A site built from exposed β-strands beside a helix poses a mixed chemical problem: backbone groups want hydrogen-bond partners, nonpolar side chains want cover, and acids and bases lie close together. The target here is UPF0102 protein CMI18_13130 from Opitutae, possibly just one domain of it, and the binder is a 125-residue nanobody. All structures and binding effects are computed, with nothing measured.

Target sequence: MNPLNPLRALRFFIEAISGRRNFLNLTASEKGRLGEREAERHLKKKGFRIVKRNWRKGHDEIDLICRDQETLVFVEVRTRKDKALVSGYHSVTPKKKRALLRVCKGYLRSRRKYVQHYRFDLVEVRWLEDGKVACLHYENVALFPNRSH

Starting nanobody: QVQLQESGGGLVQPGGSLRLSCAASGLIFRIRTVGWFRQAPGKEREFVAMIRVRRGSTDYADSVKGRFTISRDNGKNTVYLQMDSLKPEDTAVYYCAAAEPYVLGDVPPEFFQSWGQGTQVTVSS

Numbering runs sequentially along each chain rather than following an antibody scheme. Substitutions are always in the binder, and the starting nanobody cannot be placed reliably on the target.

The first trial is P101K/P108R, in CDR3, and this binder should bind far more avidly than the start. A defined pose appears, with Lys101 against target Leu136 and Tyr138, while Arg108 rests on target Leu128 and forms a salt bridge with Glu129. Arginine suits such a spot, offering a nonpolar stem and a charged tip, though the credit cannot be divided between the substitutions. This becomes the current lead.

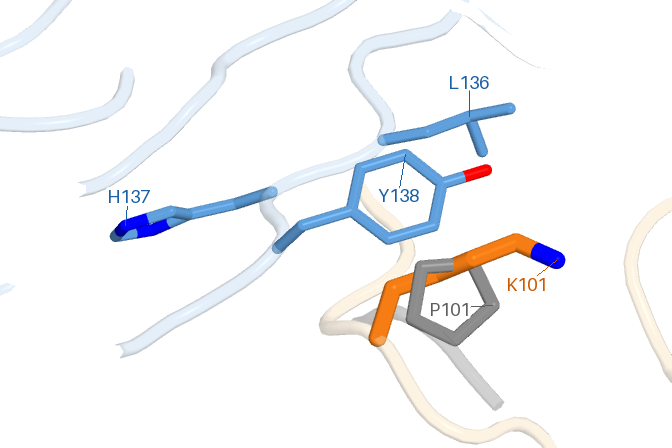
P101K beside target Leu136, His137 and Tyr138, with the old side chain gray, the new one orange and target residues blue. Only one of the repeated predictions is pictured each time, with dashes for its possible hydrogen bonds; the text goes by what most predictions agree on, which may be fewer bonds.

For E100N, the model gives improved binding. Both glutamate and asparagine only graze target Tyr138, but an unfavorable approach between binder Glu110 and target Asp82 disappears. The benefit may therefore be indirect, through less negative charge or a shifted CDR3. Asn100 is carried forward.

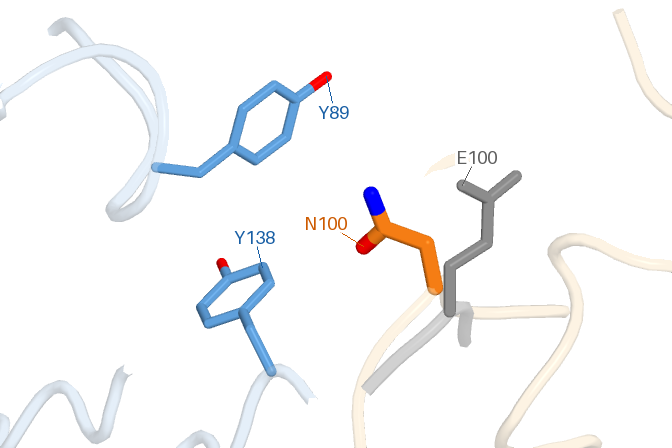
E100N with target Tyr89 and Tyr138.

F111Y is predicted to destabilize the complex. Phe111 in CDR3 covers target Ala134 and Leu136. Tyrosine keeps these and reaches Arg126, while binder Tyr102 gains contact with target Lys46. The contacts do not explain the loss, although a hydroxyl may be costly to bury on a nonpolar patch. Phe111 stays.

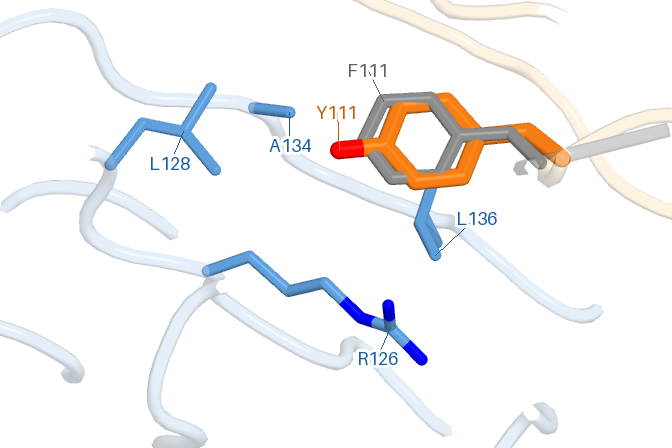
F111Y with target Arg126, Leu128, Ala134 and Leu136.

Carrying Y102W/D106N, the nanobody is expected to be a much weaker binder than the current lead. Both CDR3 positions keep their backbone hydrogen bonds, 102 with target His137 and 106 with Val133. However, tryptophan lacks tyrosine's hydrogen bond to target Glu139, and Asn106 leaves Leu128 while engaging Val133 more closely. Either substitution could be responsible, and both are dropped.

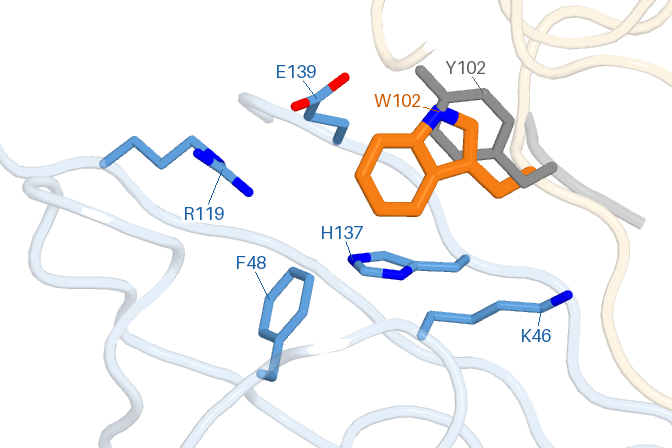
Y102W with target Lys46, His137 and Glu139.

Against the current lead, R55Y/K101P wins on predicted affinity. Arg55 in CDR2 forms salt bridges with target Asp68 and Glu139, but also sits near the like charges of Lys46 and Arg119. Neutral tyrosine avoids that repulsion, still leans on Lys46 and hydrogen-bonds to Asp68. The restored Pro101 adds target His137 to its contacts with Leu136 and Tyr138, and may stiffen the loop. The current lead is now R55Y/E100N/P108R relative to the start.

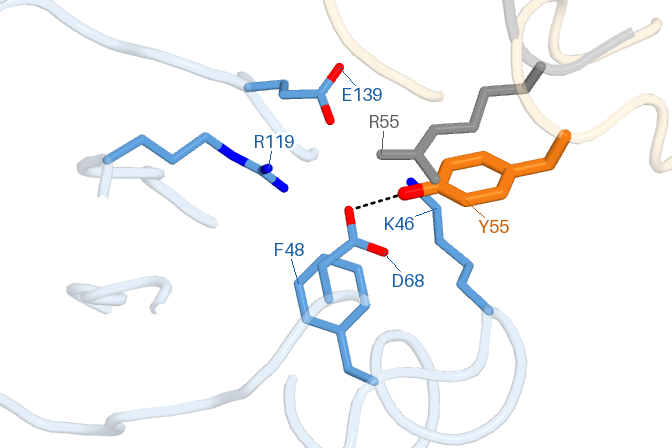
R55Y with target Lys46, Asp68, Arg119 and Glu139.

The binder with R32Q/P101K should bind far less avidly than the current lead. In CDR1, Arg32's salt bridge with target Glu139 gives way to packing and a hydrogen bond to that residue's backbone, while Lys101 loses proline's contact with His137. Either loss might matter, and the pair is discarded.

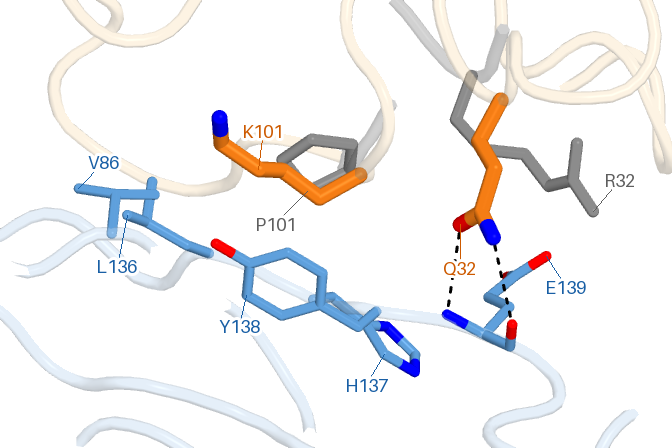
R32Q/P101K with target Leu136, His137, Tyr138 and Glu139.

Modelling Y102F/D106Y gives essentially unaltered binding. Phe102 trades the hydrogen bond to target Glu139 for contact with Lys46. Tyr106 gives up aspartate's salt bridge with target Lys132 but escapes repulsion from Asp130, keeping its packing and its backbone bond to Val133. Binder Tyr55 also loses its bond to target Asp68. Gains and losses may cancel, and the current lead stands.

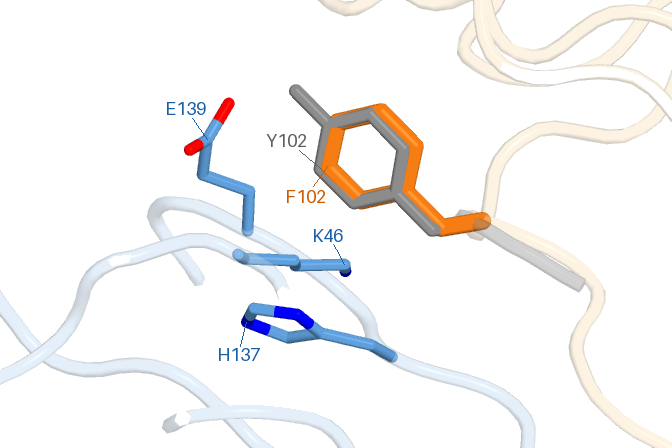
Y102F with target Lys46, His137 and Glu139.

The computed outcome of P101V/Y102H is a strongly destabilized complex. Valine reaches target Leu136 and Tyr138 but misses His137, and His102 makes no hydrogen bond to Glu139, which binder Tyr55 now takes in place of Asp68. A nonpolar side chain at 101 may not be enough without proline's ring, though histidine could share the blame. Neither is kept.

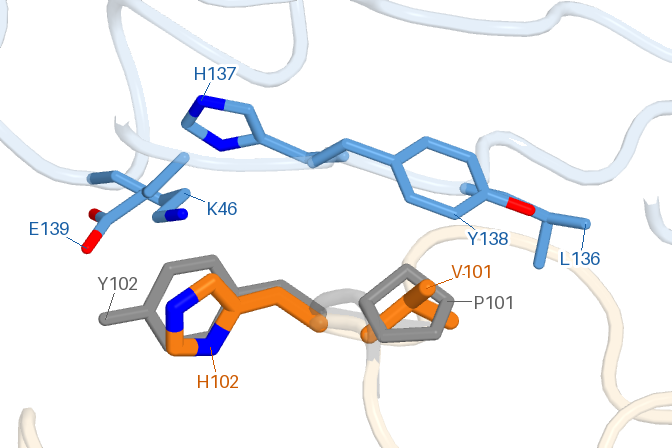
P101V/Y102H with target Lys46, Leu136, His137, Tyr138 and Glu139.

With Y102F/G105L, the nanobody is predicted to be a much weaker binder. Phe102 again lacks the bond to target Glu139, and Tyr55 the bond to Asp68. Leu105 merely brushes target Val133 and Ala134, while binder Asp106 moves off Leu128 and away from Asp130. Since Phe102 was tolerated earlier, suspicion falls on replacing Gly105, whose flexibility or small size CDR3 may need. The variant is set aside.

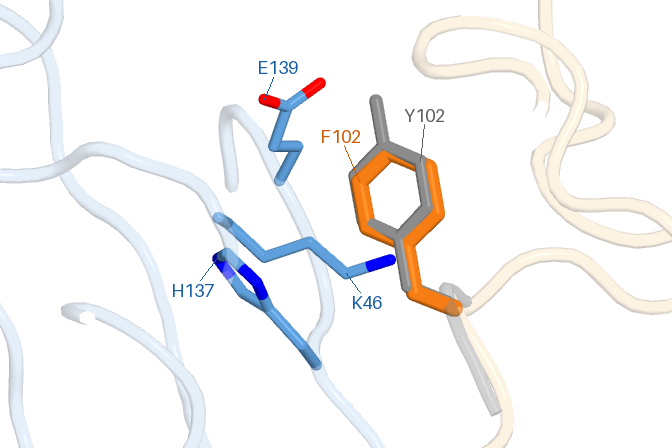
Y102F with target Lys46, His137 and Glu139.

R32Q/P101K/V103I loses heavily to the current lead on predicted affinity. Gln32 gives up the salt bridge and only skims target His137 and Glu139, Lys101 again misses His137, and Tyr55 switches from Asp68 to Glu139. Ile103 in CDR3 meets target Leu136 just as valine does, so its extra carbon offers no evident rescue. Nothing is carried forward.

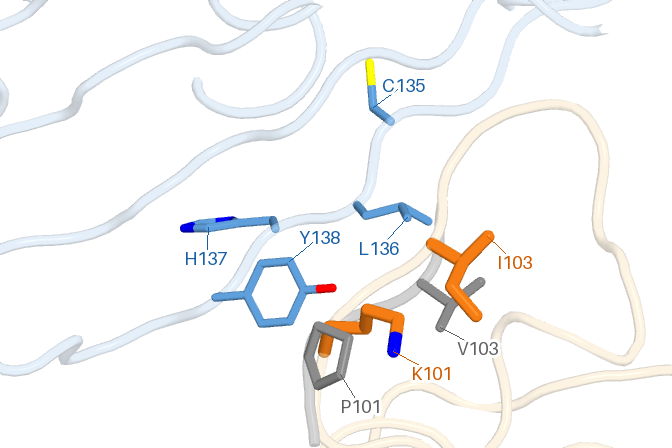
P101K/V103I with target Cys135, Leu136, His137 and Tyr138.

The binder with R32K/D106P should bind about as avidly as the current lead, which stays. Lys32 hardly reaches target Glu139, and Tyr55 lets go of Asp68. Proline, lacking an amide hydrogen, loses the backbone bond to target Val133 as well as aspartate's charge interactions, but nestles against Leu128, Lys132, Val133 and Ala134. Broader packing may compensate for the missing polar contacts.

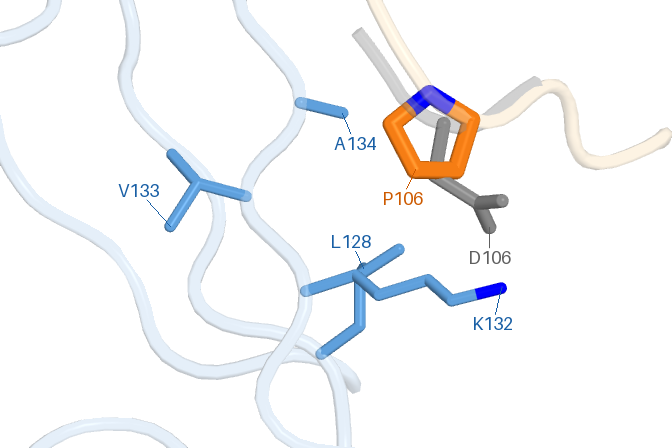
D106P with target Leu128, Lys132, Val133 and Ala134.

For Y55F/R108F, the model shows little change in binding. Phe55 keeps target Lys46 but cannot hydrogen-bond to Asp68. Phe108 forfeits arginine's salt bridge, made with target Asp130 in the current lead, yet covers Leu128 and reaches Lys83. Binder Phe111 also meets Lys83, while Asp106 shifts from Leu128 toward Val133. Aromatic packing seems able to replace these polar contacts, but brings no gain and is not adopted.

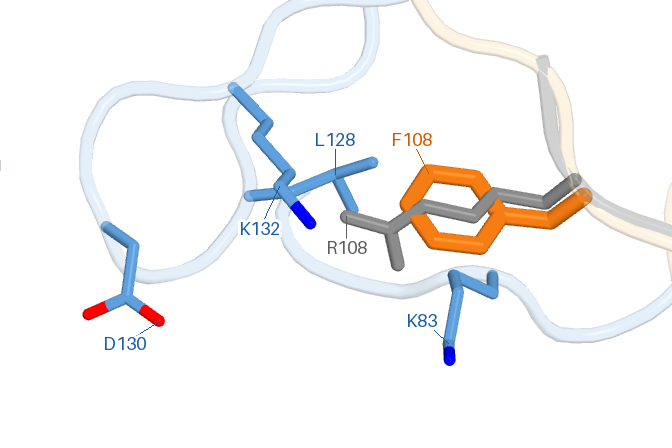
R108F with target Lys83, Leu128, Asp130 and Lys132.

Y102W/R108K is predicted to destabilize the complex severely and is dropped. This time tryptophan preserves tyrosine's contacts, including the hydrogen bond to target Glu139. Lys108 stays on Leu128 without a salt bridge, and Tyr55 loses Asp68. The previous trial tolerated similar losses, so the contacts explain this poorly, although both Trp102 variants fare badly.

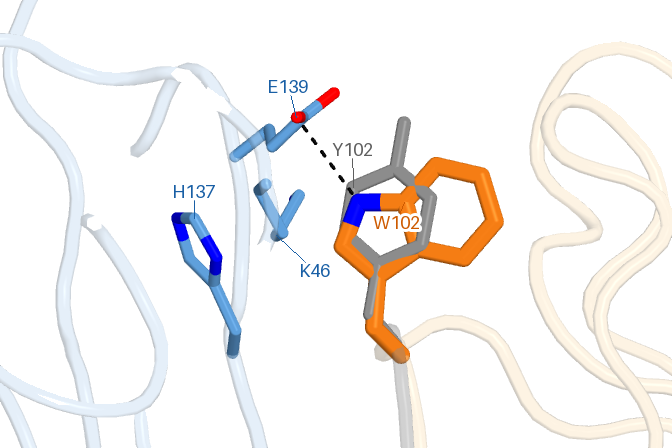
Y102W with target Lys46, His137 and Glu139.

Carrying G105Y/F111R, the nanobody is expected to be a far weaker binder, and no reliable pose remains. In the current lead, which is retained, Gly105 grazes target Val133 and Phe111 covers Ala134 and Leu136. Bulk at the glycine or charge on that nonpolar patch could each upset the fit.

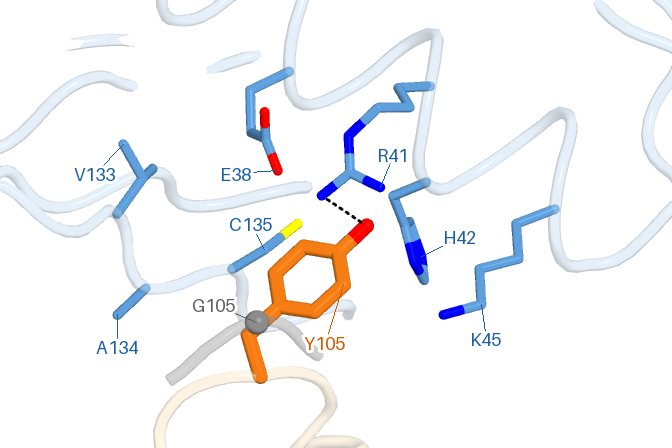
G105Y with target Glu38, His42, Val133, Ala134 and Cys135.

Against the current lead, Y55L/P101R loses by a wide margin on modelled affinity. Leu55 scarcely reaches target Lys46 and cannot bond to Asp68. Arg101 gains a hydrogen bond to target Tyr138 but leaves His137, and binder Tyr102 loses its bond to Glu139. The new bond apparently cannot make up for these losses, so both rings stay.

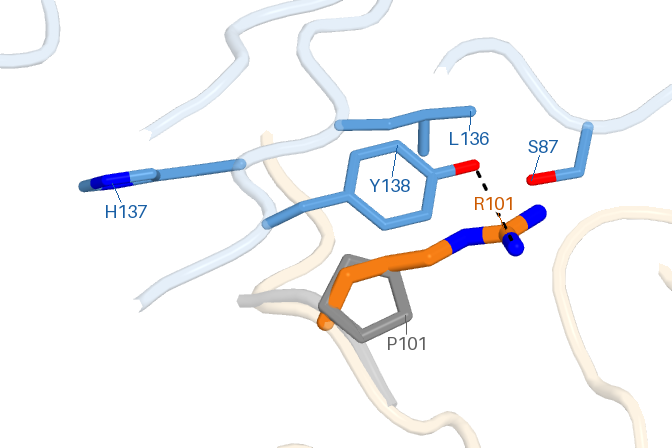
P101R with target Leu136, His137 and Tyr138.

The binder with Y102L should bind about as avidly as the current lead. Leucine keeps the backbone bond to target His137 and lies against Lys46, His137 and Glu139, while binder Tyr55 picks up a hydrogen bond to Glu139. This lone substitution suggests that neither the ring nor the hydroxyl is essential at 102. With nothing gained, tyrosine stays.

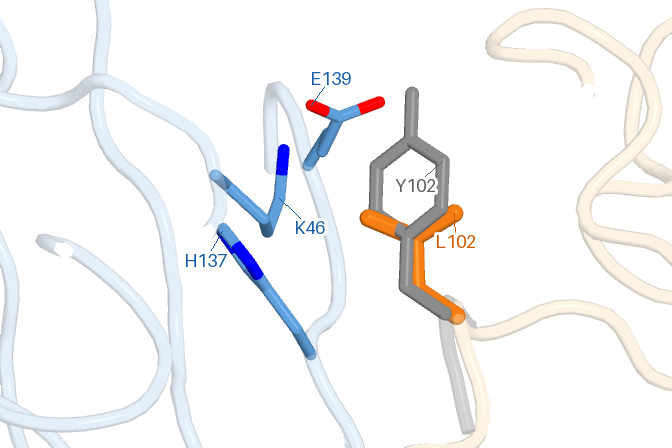
Y102L with target Lys46, His137 and Glu139.

For R32Q/V103I/L104R, the model gives improved binding. Leu104 in CDR3 rests against target His42 and Cys135. Arginine keeps the backbone bond to Cys135, hydrogen-bonds to His42 and lies along the helix at His42 and Lys45, despite the latter's like charge. Gln32 touches Glu139 without a salt bridge, and Ile103 leaves Leu136 to graze Cys135. Binder Tyr102 shifts its side chain from His137 toward His42, yielding the Glu139 hydrogen bond to Tyr55, which releases Asp68. Arg104's grip on the helix is a plausible cause, but no variant isolates it. All three substitutions enter the current lead.

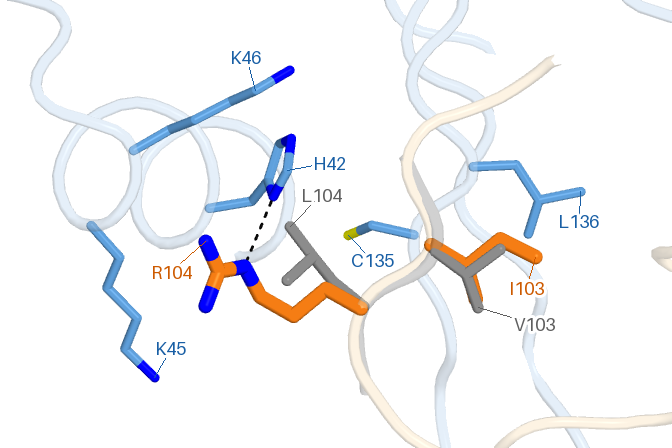
V103I/L104R with target His42, Lys45, Lys46, Cys135 and Leu136.

P101R/Y102E/R108F is predicted to destabilize the complex greatly, leaving no dependable pose. It replaces the proline over target Leu136, His137 and Tyr138, the tyrosine against His42 and Lys46, and the arginine paired with Glu129. Phe108 was tolerated before, so the adjacent new charges are the likelier culprits. The current lead stands.

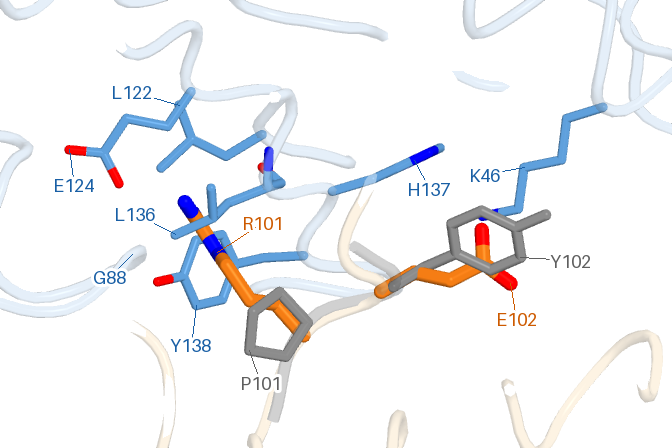
P101R/Y102E laid onto the earlier design's pose, with target Lys46, Leu136, His137 and Tyr138.

The best design overall is R32Q/R55Y/E100N/V103I/L104R/P108R, which has a confidently modelled interface and is predicted to bind far better than the start.

Final sequence: QVQLQESGGGLVQPGGSLRLSCAASGLIFRIQTVGWFRQAPGKEREFVAMIRVRYGSTDYADSVKGRFTISRDNGKNTVYLQMDSLKPEDTAVYYCAAANPYIRGDVRPEFFQSWGQGTQVTVSS

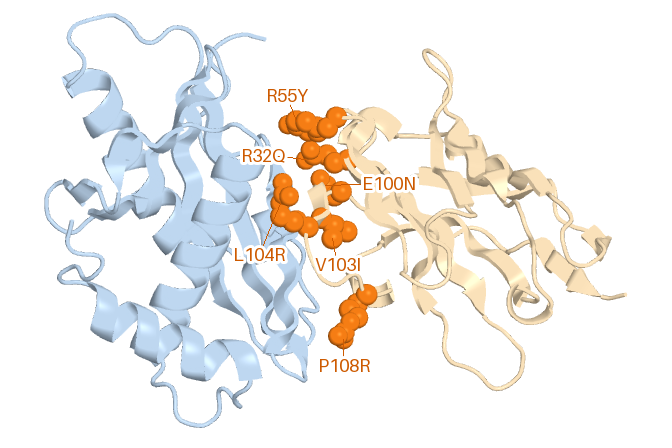
The final complex, with the target pale blue, the binder pale orange and side chains that differ from the start as orange spheres.

For this target, the predictions favor a CDR3 that runs along the exposed strand, with binder positions 102, 104 and 106 making backbone hydrogen bonds to target His137, Cys135 and Val133. They favor proline at 101 over target Leu136 to Tyr138, glycine at 105, phenylalanine at 111 on the patch around Ala134 and Leu136, and neutral asparagine over glutamate at 100. Position 102 accepts tyrosine, leucine or phenylalanine, and 106 appears permissive.

Around that core, the best model uses arginine at 104 against the target helix and at 108 across Leu128 and Glu129, although phenylalanine seems tolerable at 108. In CDR2 it puts an aromatic ring at 55 against target Lys46, with binder Arg54 supplying a salt bridge to Glu139. The predictions argue against a hydroxyl at 111 and, less firmly because other substitutions accompanied them, against replacing Pro101, bulk at 105, charge at 111, and tryptophan, histidine or glutamate at 102.